# Antibody recognition of an NTP pyrophosphohydrolase-related protein

The target was an NTP pyrophosphohydrolase-related protein from Rhizobiaceae, or possibly one domain of it. The binder was an antibody Fv.

Target sequence: MLRDLKEKFEKASAAYANQHAIVRDPDWYILRLQEELGELTQAWNKASGRGRTAGTPIDALRRSLADETADLLGHVLLFAYTTAPRVYRRAKAAVAL

Starting design: VH: QVQLVQSGAEVKKPGASVKVSCKASGYTIGVSNINWMRQAPGQGLEWMGWINVKKGTATYADKFQGRVTFTLDTSISTAYMELSRLRSDDTAVYYCARLGSLFRFRYYWGQGTLVTVSS VL: DVVMTQSPLSLPVTLGQPASISCRSSQSLSDKNGIAFLHWYLQKPGQSPQLLIYLADYRASGVPDRFSGSGSGTDFTLKISRVEAEDVGVYYCMQLRGGIITFGQGTKLEIK

A model of the two together, with the target as the first chain:
């Protein structure tokens, strides 16, 4: 499951980097992760009522939260896979059900 | 919330310059390129170029080469677009935009800045 | 440079009827894996553009399923199966190649 998800996220990330002529150096991965955590935090604040936006239905706020959560997961997997294969394998073992 | 907040509307005379700011509120300006677009009243969207936030280097669309400059102040998470030697056909709403979600190809757009060039 | 050509430029539609917008590029927008880097935006009156379709045929989050995209290479189509009053605005195709963004001219959709 985690390998399949990582492969899907890698395909999208590689396509994006190709289109934008982006070099995905090691710093790029951690800085993308930092940005995505900020996005998730803001989605949480809206959905939890802390940063409520006028008129946005709760179902739309929950969908946005789910989307930002999936984005963060993708960037975590890409970071783990690219920086150290041992880190990726250890993270996989840690979430084994 | 991640927002791009642009500076307010401006009225300029022909031959002047305008500098529009675009501030990222809610996190650092990141590594995503900042794009600049404009839209004249009743017209389509026109891409002006982008600035690489990590390197600070800019790419300009050919139409604007020599008249536009993109700059960054990373200490306040703000990008700037300066357009010089203004003409009446530079009257437009100017937008900044950057990538918000790579996996879903979603961009965040600023609210737009109306620049009016009139005698 | 890539040239993006939209057709039609003006699209009056009766409420509840289908609508179709064409976008043609001067160069292929598909990569070696067949992925087309063509996106569709809607700009409603007085608003910033919002994403409808990415990578030719994926609906953006929150976009109703009456919107669909298709095409590859140089020819792309946006379809609305049943036009609603909230669909009024200007539709743009957009490509991104080598870090350069190119918009189509826009298609103004109106209820007649």
């Amino acid at each position: 499951m985690l390998r399949d998800l990582k492969e899907k996220f890698e395909k999208a990330s590689a396509a994006y980097a190709n289109q934008h002529a982006i070099v995905r150096d090691p710093d790029w991965y951690i800085l993308r992760l930092q940005e995505e955590l900020g996005e998730l935090t803001q989605a949480w604040n809206k959905a939890s009522g802390r940063g409520r936006t006028a008129g946005t239905p709760i179902d739309a706020l929950r969908r946005s939260l789910a989307d930002e959560t999936a984005d963060l997961l993708g960037h975590v997997l890409l970071f783990a896979y690219t920086t150290a294969p041992r880190v990726y394998r250890r993270a996989k073992a840690a979430v084994a059900l | 919330q991640v927002q791009l907040v642009q500076s307010g509307a401006e009225v300029k005379k022909p031959g002047a310059s305008v500098k529009v700011s675009c501030k990222a509120s809610g996190y650092t300006i990141g590594v995503s390129n900042i794009n600049w677009m404009r839209q004249a009243p009743g017209q389509g969207l026109e891409w002006m170029g982008w600035i690489n936030v990590k390197k600070g280097t800019a790419t300009y669309a050919d139409k604007f080469q020599g008249r536009v400059t993109f700059t960054l102040d990373t200490s306040i998470s703000t990008a700037y677009m300066e357009l010089s030697r203004l003409r009446s056909d530079d009257t437009a709403v100017y937008y900044c935009a950057r990538l918000g979600s790579l996996f879903r190809f979603r961009y965040y757009w600023g609210q737009g800045t109306l620049v009016t060039v009139s005698s | 440079d890539v040239v993006m050509t939209q057709s039609p430029l003006s699209l009056p539609v009766t409420l509840g009827q289908p609508a179709s917008i064409s976008c043609r590029s001067s160069q292929s927008l598909s990569d070696k894996n067949g992925i087309a880097f063509l996106h569709w935006y809607l700009q409603k009156p007085g608003q910033s553009p919002q994403l409808l379709i990415y990578l030719a045929d994926y609906r953006a989050s929150g976009v109703p399923d009456r919107f669909s995209g298709s095409g590859s290479g140089t020819d792309f189509t946006l379809k609305i199966s049943r036009v609603e009053a909230e669909d009024v605005g200007v539709y743009y195709c957009m490509q991104l190649r080598g870090g350069i963004i190119t918009f189509g001219q826009g298609t103004k959709l109106e209820i007649k």

The site was mostly helical. It combined an aromatic patch (F9, Y16, W28, H75), acidic side chains (E35, E39, D67, E68, D71) and a helix end running into a loop (Q19 to D25).

Antibody residues are marked heavy or light and numbered sequentially along each chain; unmarked residues belong to the target. All structures and binding effects described here came from a predictive model, not from experiments.

## Heavy R106K and light F37W

Heavy R106 formed a salt bridge with E68, while light F37 lay against A15 and Q19. Mutating both was predicted to stabilize the complex, and this variant became the working design. The tryptophan also reached Y16, whereas the lysine had no lasting partner. Broader aromatic packing may have outweighed the lost bridge, although neither mutation was tested alone.

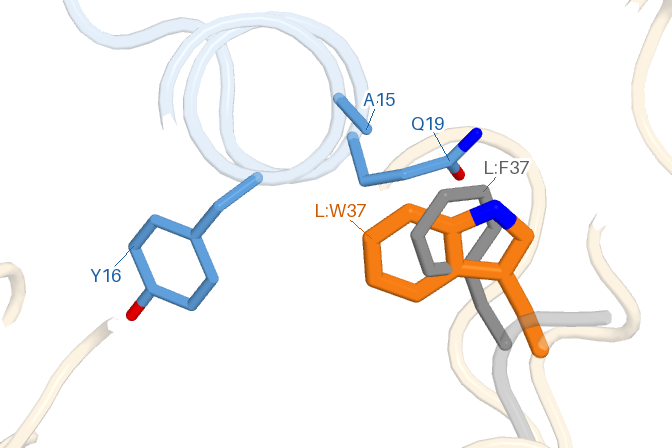
Light F37W beside A15, Y16 and Q19, with the old side chain gray, the new one orange and target residues blue. Only one of the repeated predictions is pictured each time, with dashes for its possible hydrogen bonds; the text follows the consensus of the predictions, so the two can differ.

## Heavy T28N and heavy L102V

Heavy T28 grazed Q34, and heavy L102 sat among S13, Y16 and W28. Predicted stability stayed about the same, so the working design was kept. The asparagine met L31 and the valine added R32 and H75, but heavy S32 lost its hydrogen bond to R32. Gains and losses may have balanced.

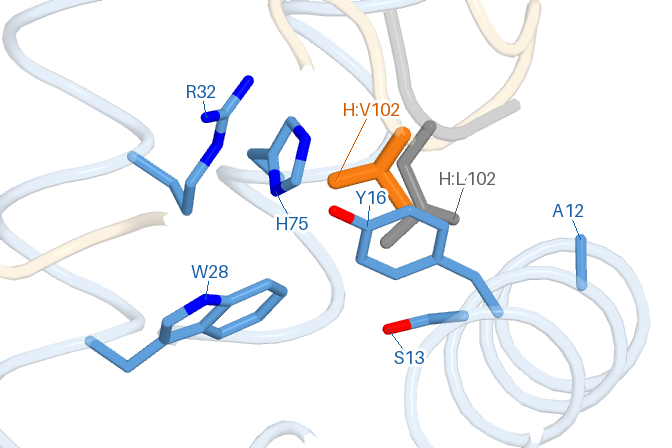
Heavy L102V among A12, S13, Y16, W28, R32 and H75.

## Heavy I34M, heavy L99P, heavy L102V and light R97H

Heavy L99 rested on Y16, and heavy L102 on S13, Y16 and W28. Light R97 only brushed Q19, and heavy I34 had no persistent target contact. Together the mutations were predicted to stabilize the complex, and all were carried forward. The proline lay against H20 and the valine added H75, while the other two positions stayed peripheral. Proline may have stiffened the heavy chain's third binding loop, but its share could not be separated.

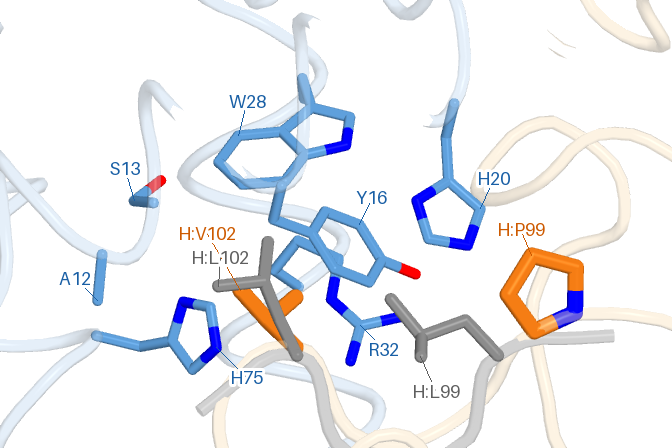
Heavy L102V and heavy L99P with A12, S13, Y16, H20, W28, R32 and H75.

## Light G99Q

Light G99 shared a backbone hydrogen bond with Q19. Glutamine left the modelled complex about as stable as before and was not adopted. It bonded to the N18 backbone and touched Q19 and A21, but heavy-chain contacts with Q34, E35 and E39 were lost, perhaps cancelling the gain.

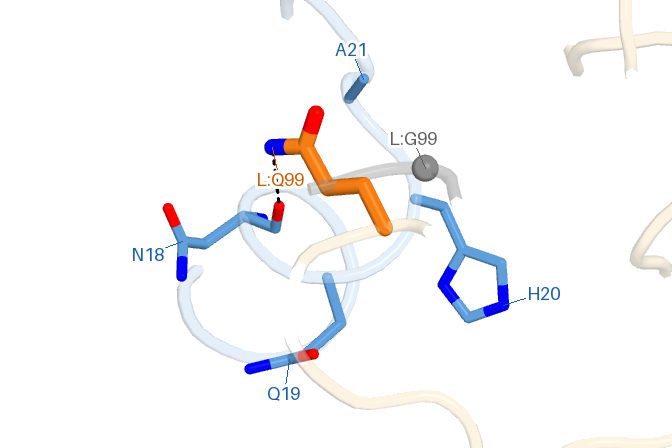
Light G99Q near N18, Q19, H20 and A21.

## Heavy S32R

Heavy S32 made only glancing contact with the target's R32. This mutation was predicted to destabilize the complex and was discarded. The new arginine skimmed W28 and L31 without forming a salt bridge, and heavy Y27 and heavy V31 lost packing. A bulky cation was probably ill suited to a position near the target's own arginine.

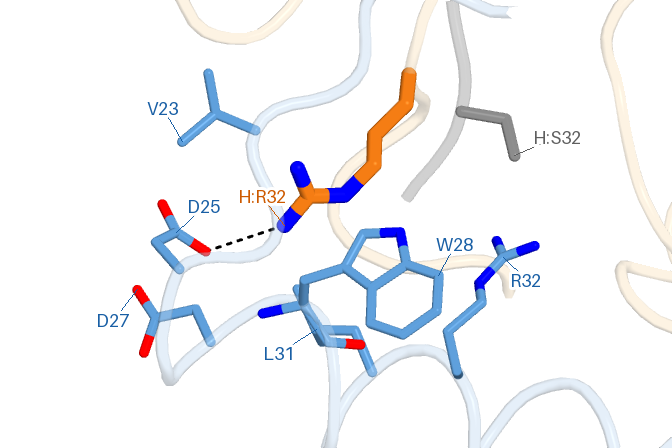
Heavy S32R with V23, D25, D27, W28, L31 and R32 of the target.

## Heavy S101R, heavy V102F and heavy F103Y

Heavy S101 hydrogen-bonded to D71, while heavy V102 and heavy F103 together covered the aromatic patch. A large destabilization was predicted, and the working design stood. The arginine paired with E36, E39 and E68, but the new phenylalanine missed W28, and the tyrosine kept only F9 and A12. Enlarging three neighbours may have displaced the loop from the patch, at a cost that salt bridges could not repay.

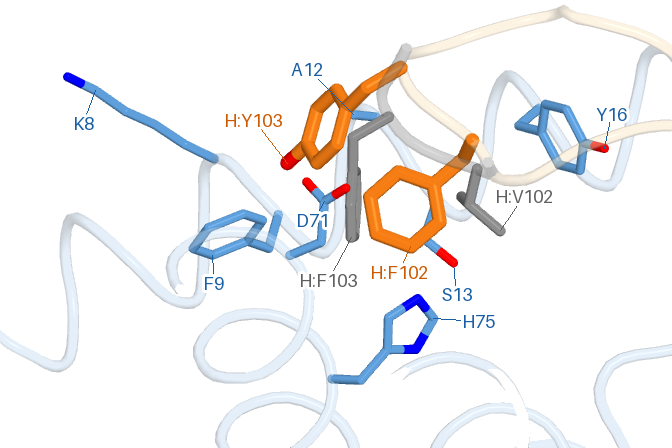
Heavy V102F and heavy F103Y with K8, F9, A12, S13, Y16, D71 and H75.

## Heavy W50I

Heavy W50 leaned on A21. Isoleucine made little difference to computed stability, so tryptophan stayed. The smaller side chain scarcely reached H20, but heavy N33 gained hydrogen bonds to the backbone of H20 and A21, possibly compensating.

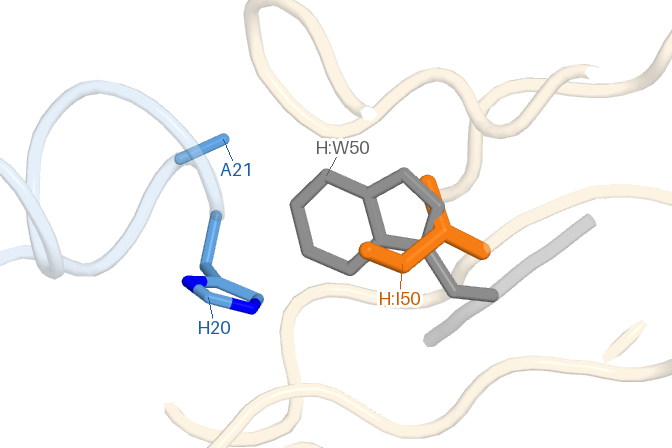
Heavy W50I beside H20 and A21.

## Heavy F105Q

Heavy F105 packed against Y16 and H20. Glutamine was predicted to stabilize the complex and entered the working design. It touched those residues only lightly, while heavy N33 bonded to the H20 backbone and heavy Y108 met E39. The benefit was probably indirect, with removal of the ring letting other residues settle against the target.

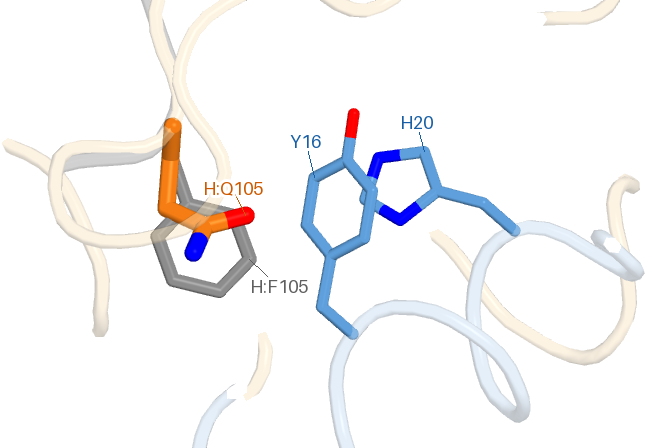
Heavy F105Q beside Y16 and H20.

## Heavy P99Y, heavy Y108H, light W37N and light S61K

Heavy P99 contacted H20, heavy Y108 contacted E39, light W37 covered A15, Y16 and Q19, and light S61 hydrogen-bonded to D67. The combination was predicted to destabilize the complex severely and was dropped. The antibody could not be placed reliably, so its new contacts were unknown. Disturbing several parts of the interface at once was a plausible cause.

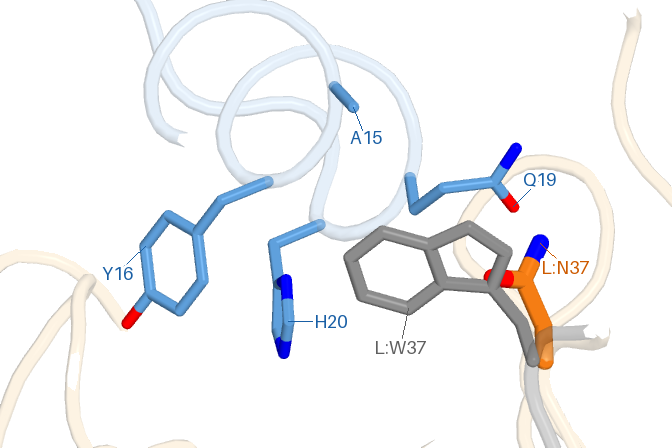
Light W37N, overlaid on the working design's pose, with A15, Y16, Q19 and H20.

## Heavy R104G and light S61V

Heavy R104 lay along D67 and formed salt bridges with E68 and D71; light S61 bonded to D67. The predicted effect was destabilizing, and neither mutation was kept. The valine met A60 and S64, but the glycine held nothing, and heavy S101 lost its bond to D71. Removing a positive charge from this acidic surface was a likely cost, though the valine could also have contributed.

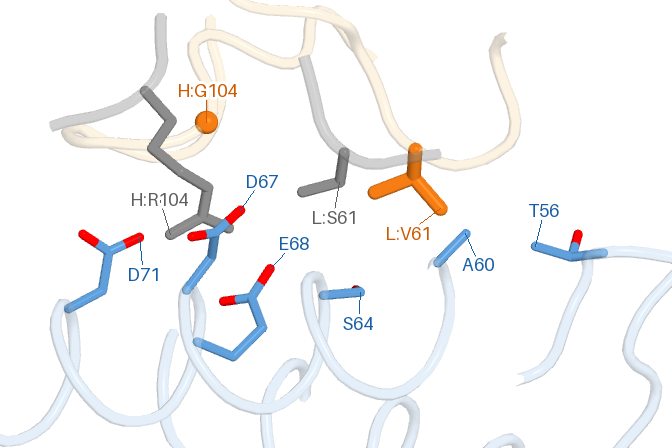
Light S61V and heavy R104G with T56, A60, S64, D67, E68 and D71.

## Light I35M

Light I35 had no regular contact with the target in the working design. Methionine was predicted to be roughly neutral and was not retained. It also found no partner, which probably explained the lack of effect.

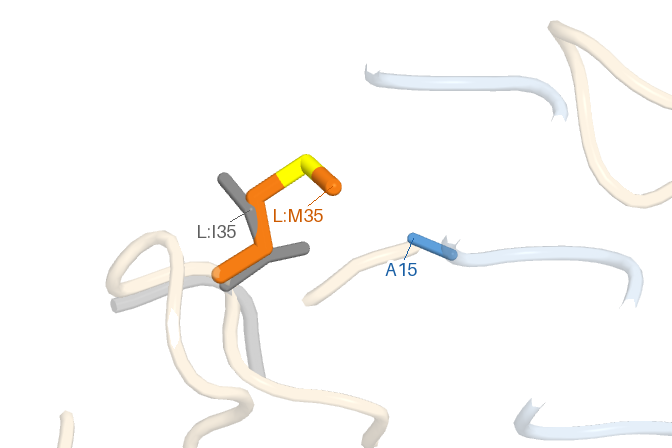
Light I35M with A15.

## Heavy N33W, heavy G100Y and light S61N

Heavy N33 bonded to the H20 backbone, heavy G100 bonded through its own backbone to Y16 and R32, and light S61 bonded to D67. These mutations were jointly predicted to stabilize the complex and passed into the working design.

The tryptophan rested on I22, and the tyrosine kept the backbone bond to R32 while reaching E39. The asparagine lay against R63 and S64, hydrogen-bonding to R63 and the A60 backbone. Heavy Y27 also engaged G38 and E39 as the start of the heavy chain lost contacts. Wider coverage of the site may have helped, but this variant alone could not apportion the gain.

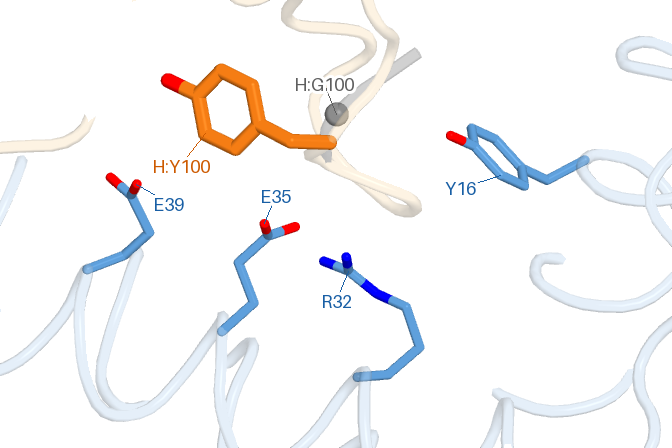
Heavy G100Y with Y16, R32, E35 and E39.

## Light I35M in the updated working design

Light I35 still lacked a consistent target partner when methionine was tried again. Computed stability was essentially unchanged, and isoleucine remained. Methionine again stayed clear of the target, suggesting that this position contributed little.

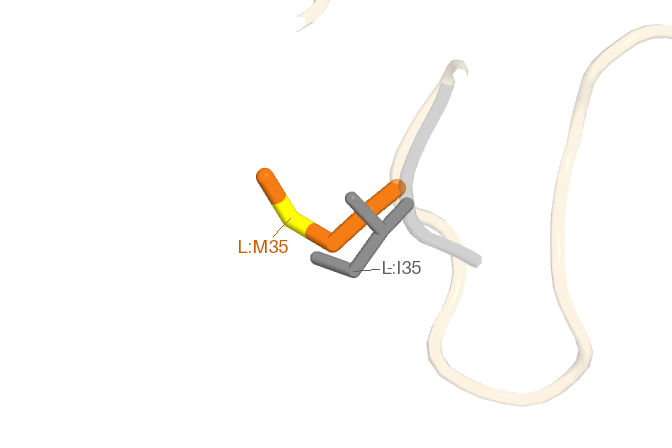
Light I35M, with no target residue near enough to draw.

## Light N61R

Light N61 hydrogen-bonded to A60 and R63 and touched S64. Arginine was predicted to destabilize the complex greatly and was rejected. It merely brushed R63, S64 and D67, and heavy Y27 and heavy T28 lost their bonds to E39 and E35, respectively. A long cation beside R63 probably could not replace the compact amide. The earlier lysine variant fitted this reading, although it carried other mutations.

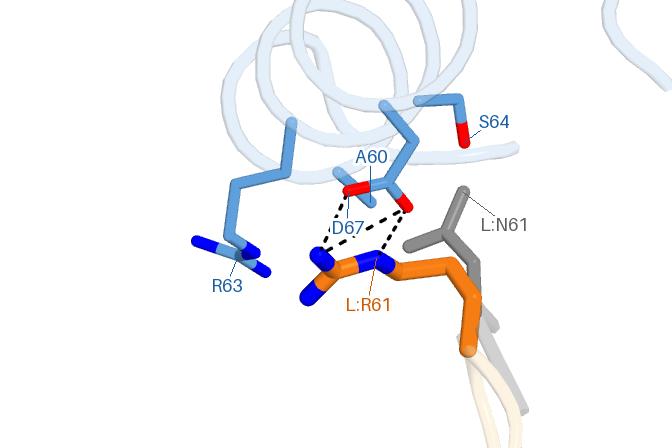
Light N61R beside A60, R63, S64 and D67.

## Heavy Y100G

Heavy Y100 lay against E39 and bonded through its backbone to R32. Restoring glycine destabilized the modelled complex, so tyrosine was retained. Glycine made only faint contact with R32, E35 and E36, and heavy Y27 let go of G38 and E39. This reversal isolated a contribution from the tyrosine, which probably both packed against the target and supported the neighbouring loop.

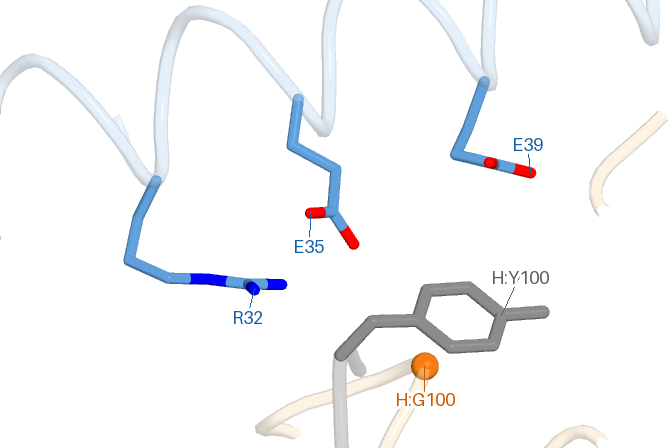
Heavy Y100G with R32, E35 and E39.

## The final design

The best design was the variant that introduced heavy N33W, heavy G100Y and light S61N. It also carried heavy I34M, L99P, L102V, F105Q and R106K, and light F37W and R97H. Its complex was confidently modelled and predicted to be far more stable than the starting one.

Final sequence: VH: QVQLVQSGAEVKKPGASVKVSCKASGYTIGVSWMNWMRQAPGQGLEWMGWINVKKGTATYADKFQGRVTFTLDTSISTAYMELSRLRSDDTAVYYCARPYSVFRQKYYWGQGTLVTVSS VL: DVVMTQSPLSLPVTLGQPASISCRSSQSLSDKNGIAWLHWYLQKPGQSPQLLIYLADYRANGVPDRFSGSGSGTDFTLKISRVEAEDVGVYYCMQLHGGIITFGQGTKLEIK

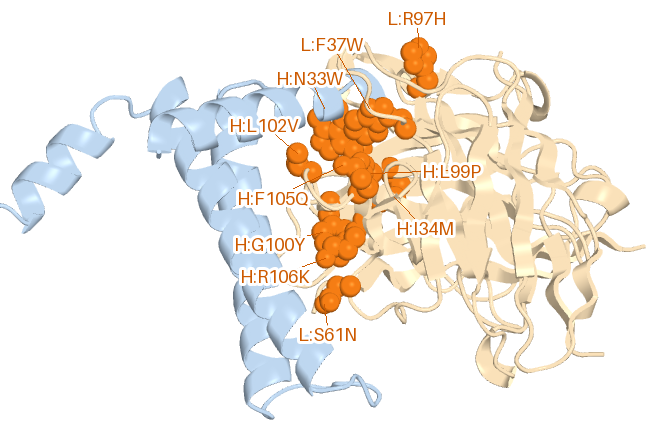
The final complex, with the target pale blue, the antibody pale orange and side chains that differ from the start as orange spheres.

## What the target wanted from a binder

The predictions favored an interface centred on the heavy chain's third binding loop. Valine or leucine at heavy 102 and phenylalanine at heavy 103 covered the aromatic patch. Cations met the acids: heavy R98 paired with E35, heavy R104 with D67 and D71, and heavy K106, in the final complex, with E68.

Single mutations gave the clearest preferences: tyrosine over glycine at heavy 100, glutamine over phenylalanine at heavy 105, and small, neutral polar residues over arginine at heavy 32 and light 61. Proline at heavy 99 and tryptophans at heavy 33 and light 37 were supported only in combination. Heavy 50, light 35 and light 99 tolerated the substitutions tried.

The predictions argued against adding long cations at heavy 32 or light 61, beside the target's R32 and R63. Less conclusively, they disfavored removing heavy R104 or enlarging heavy 101 to 103 together.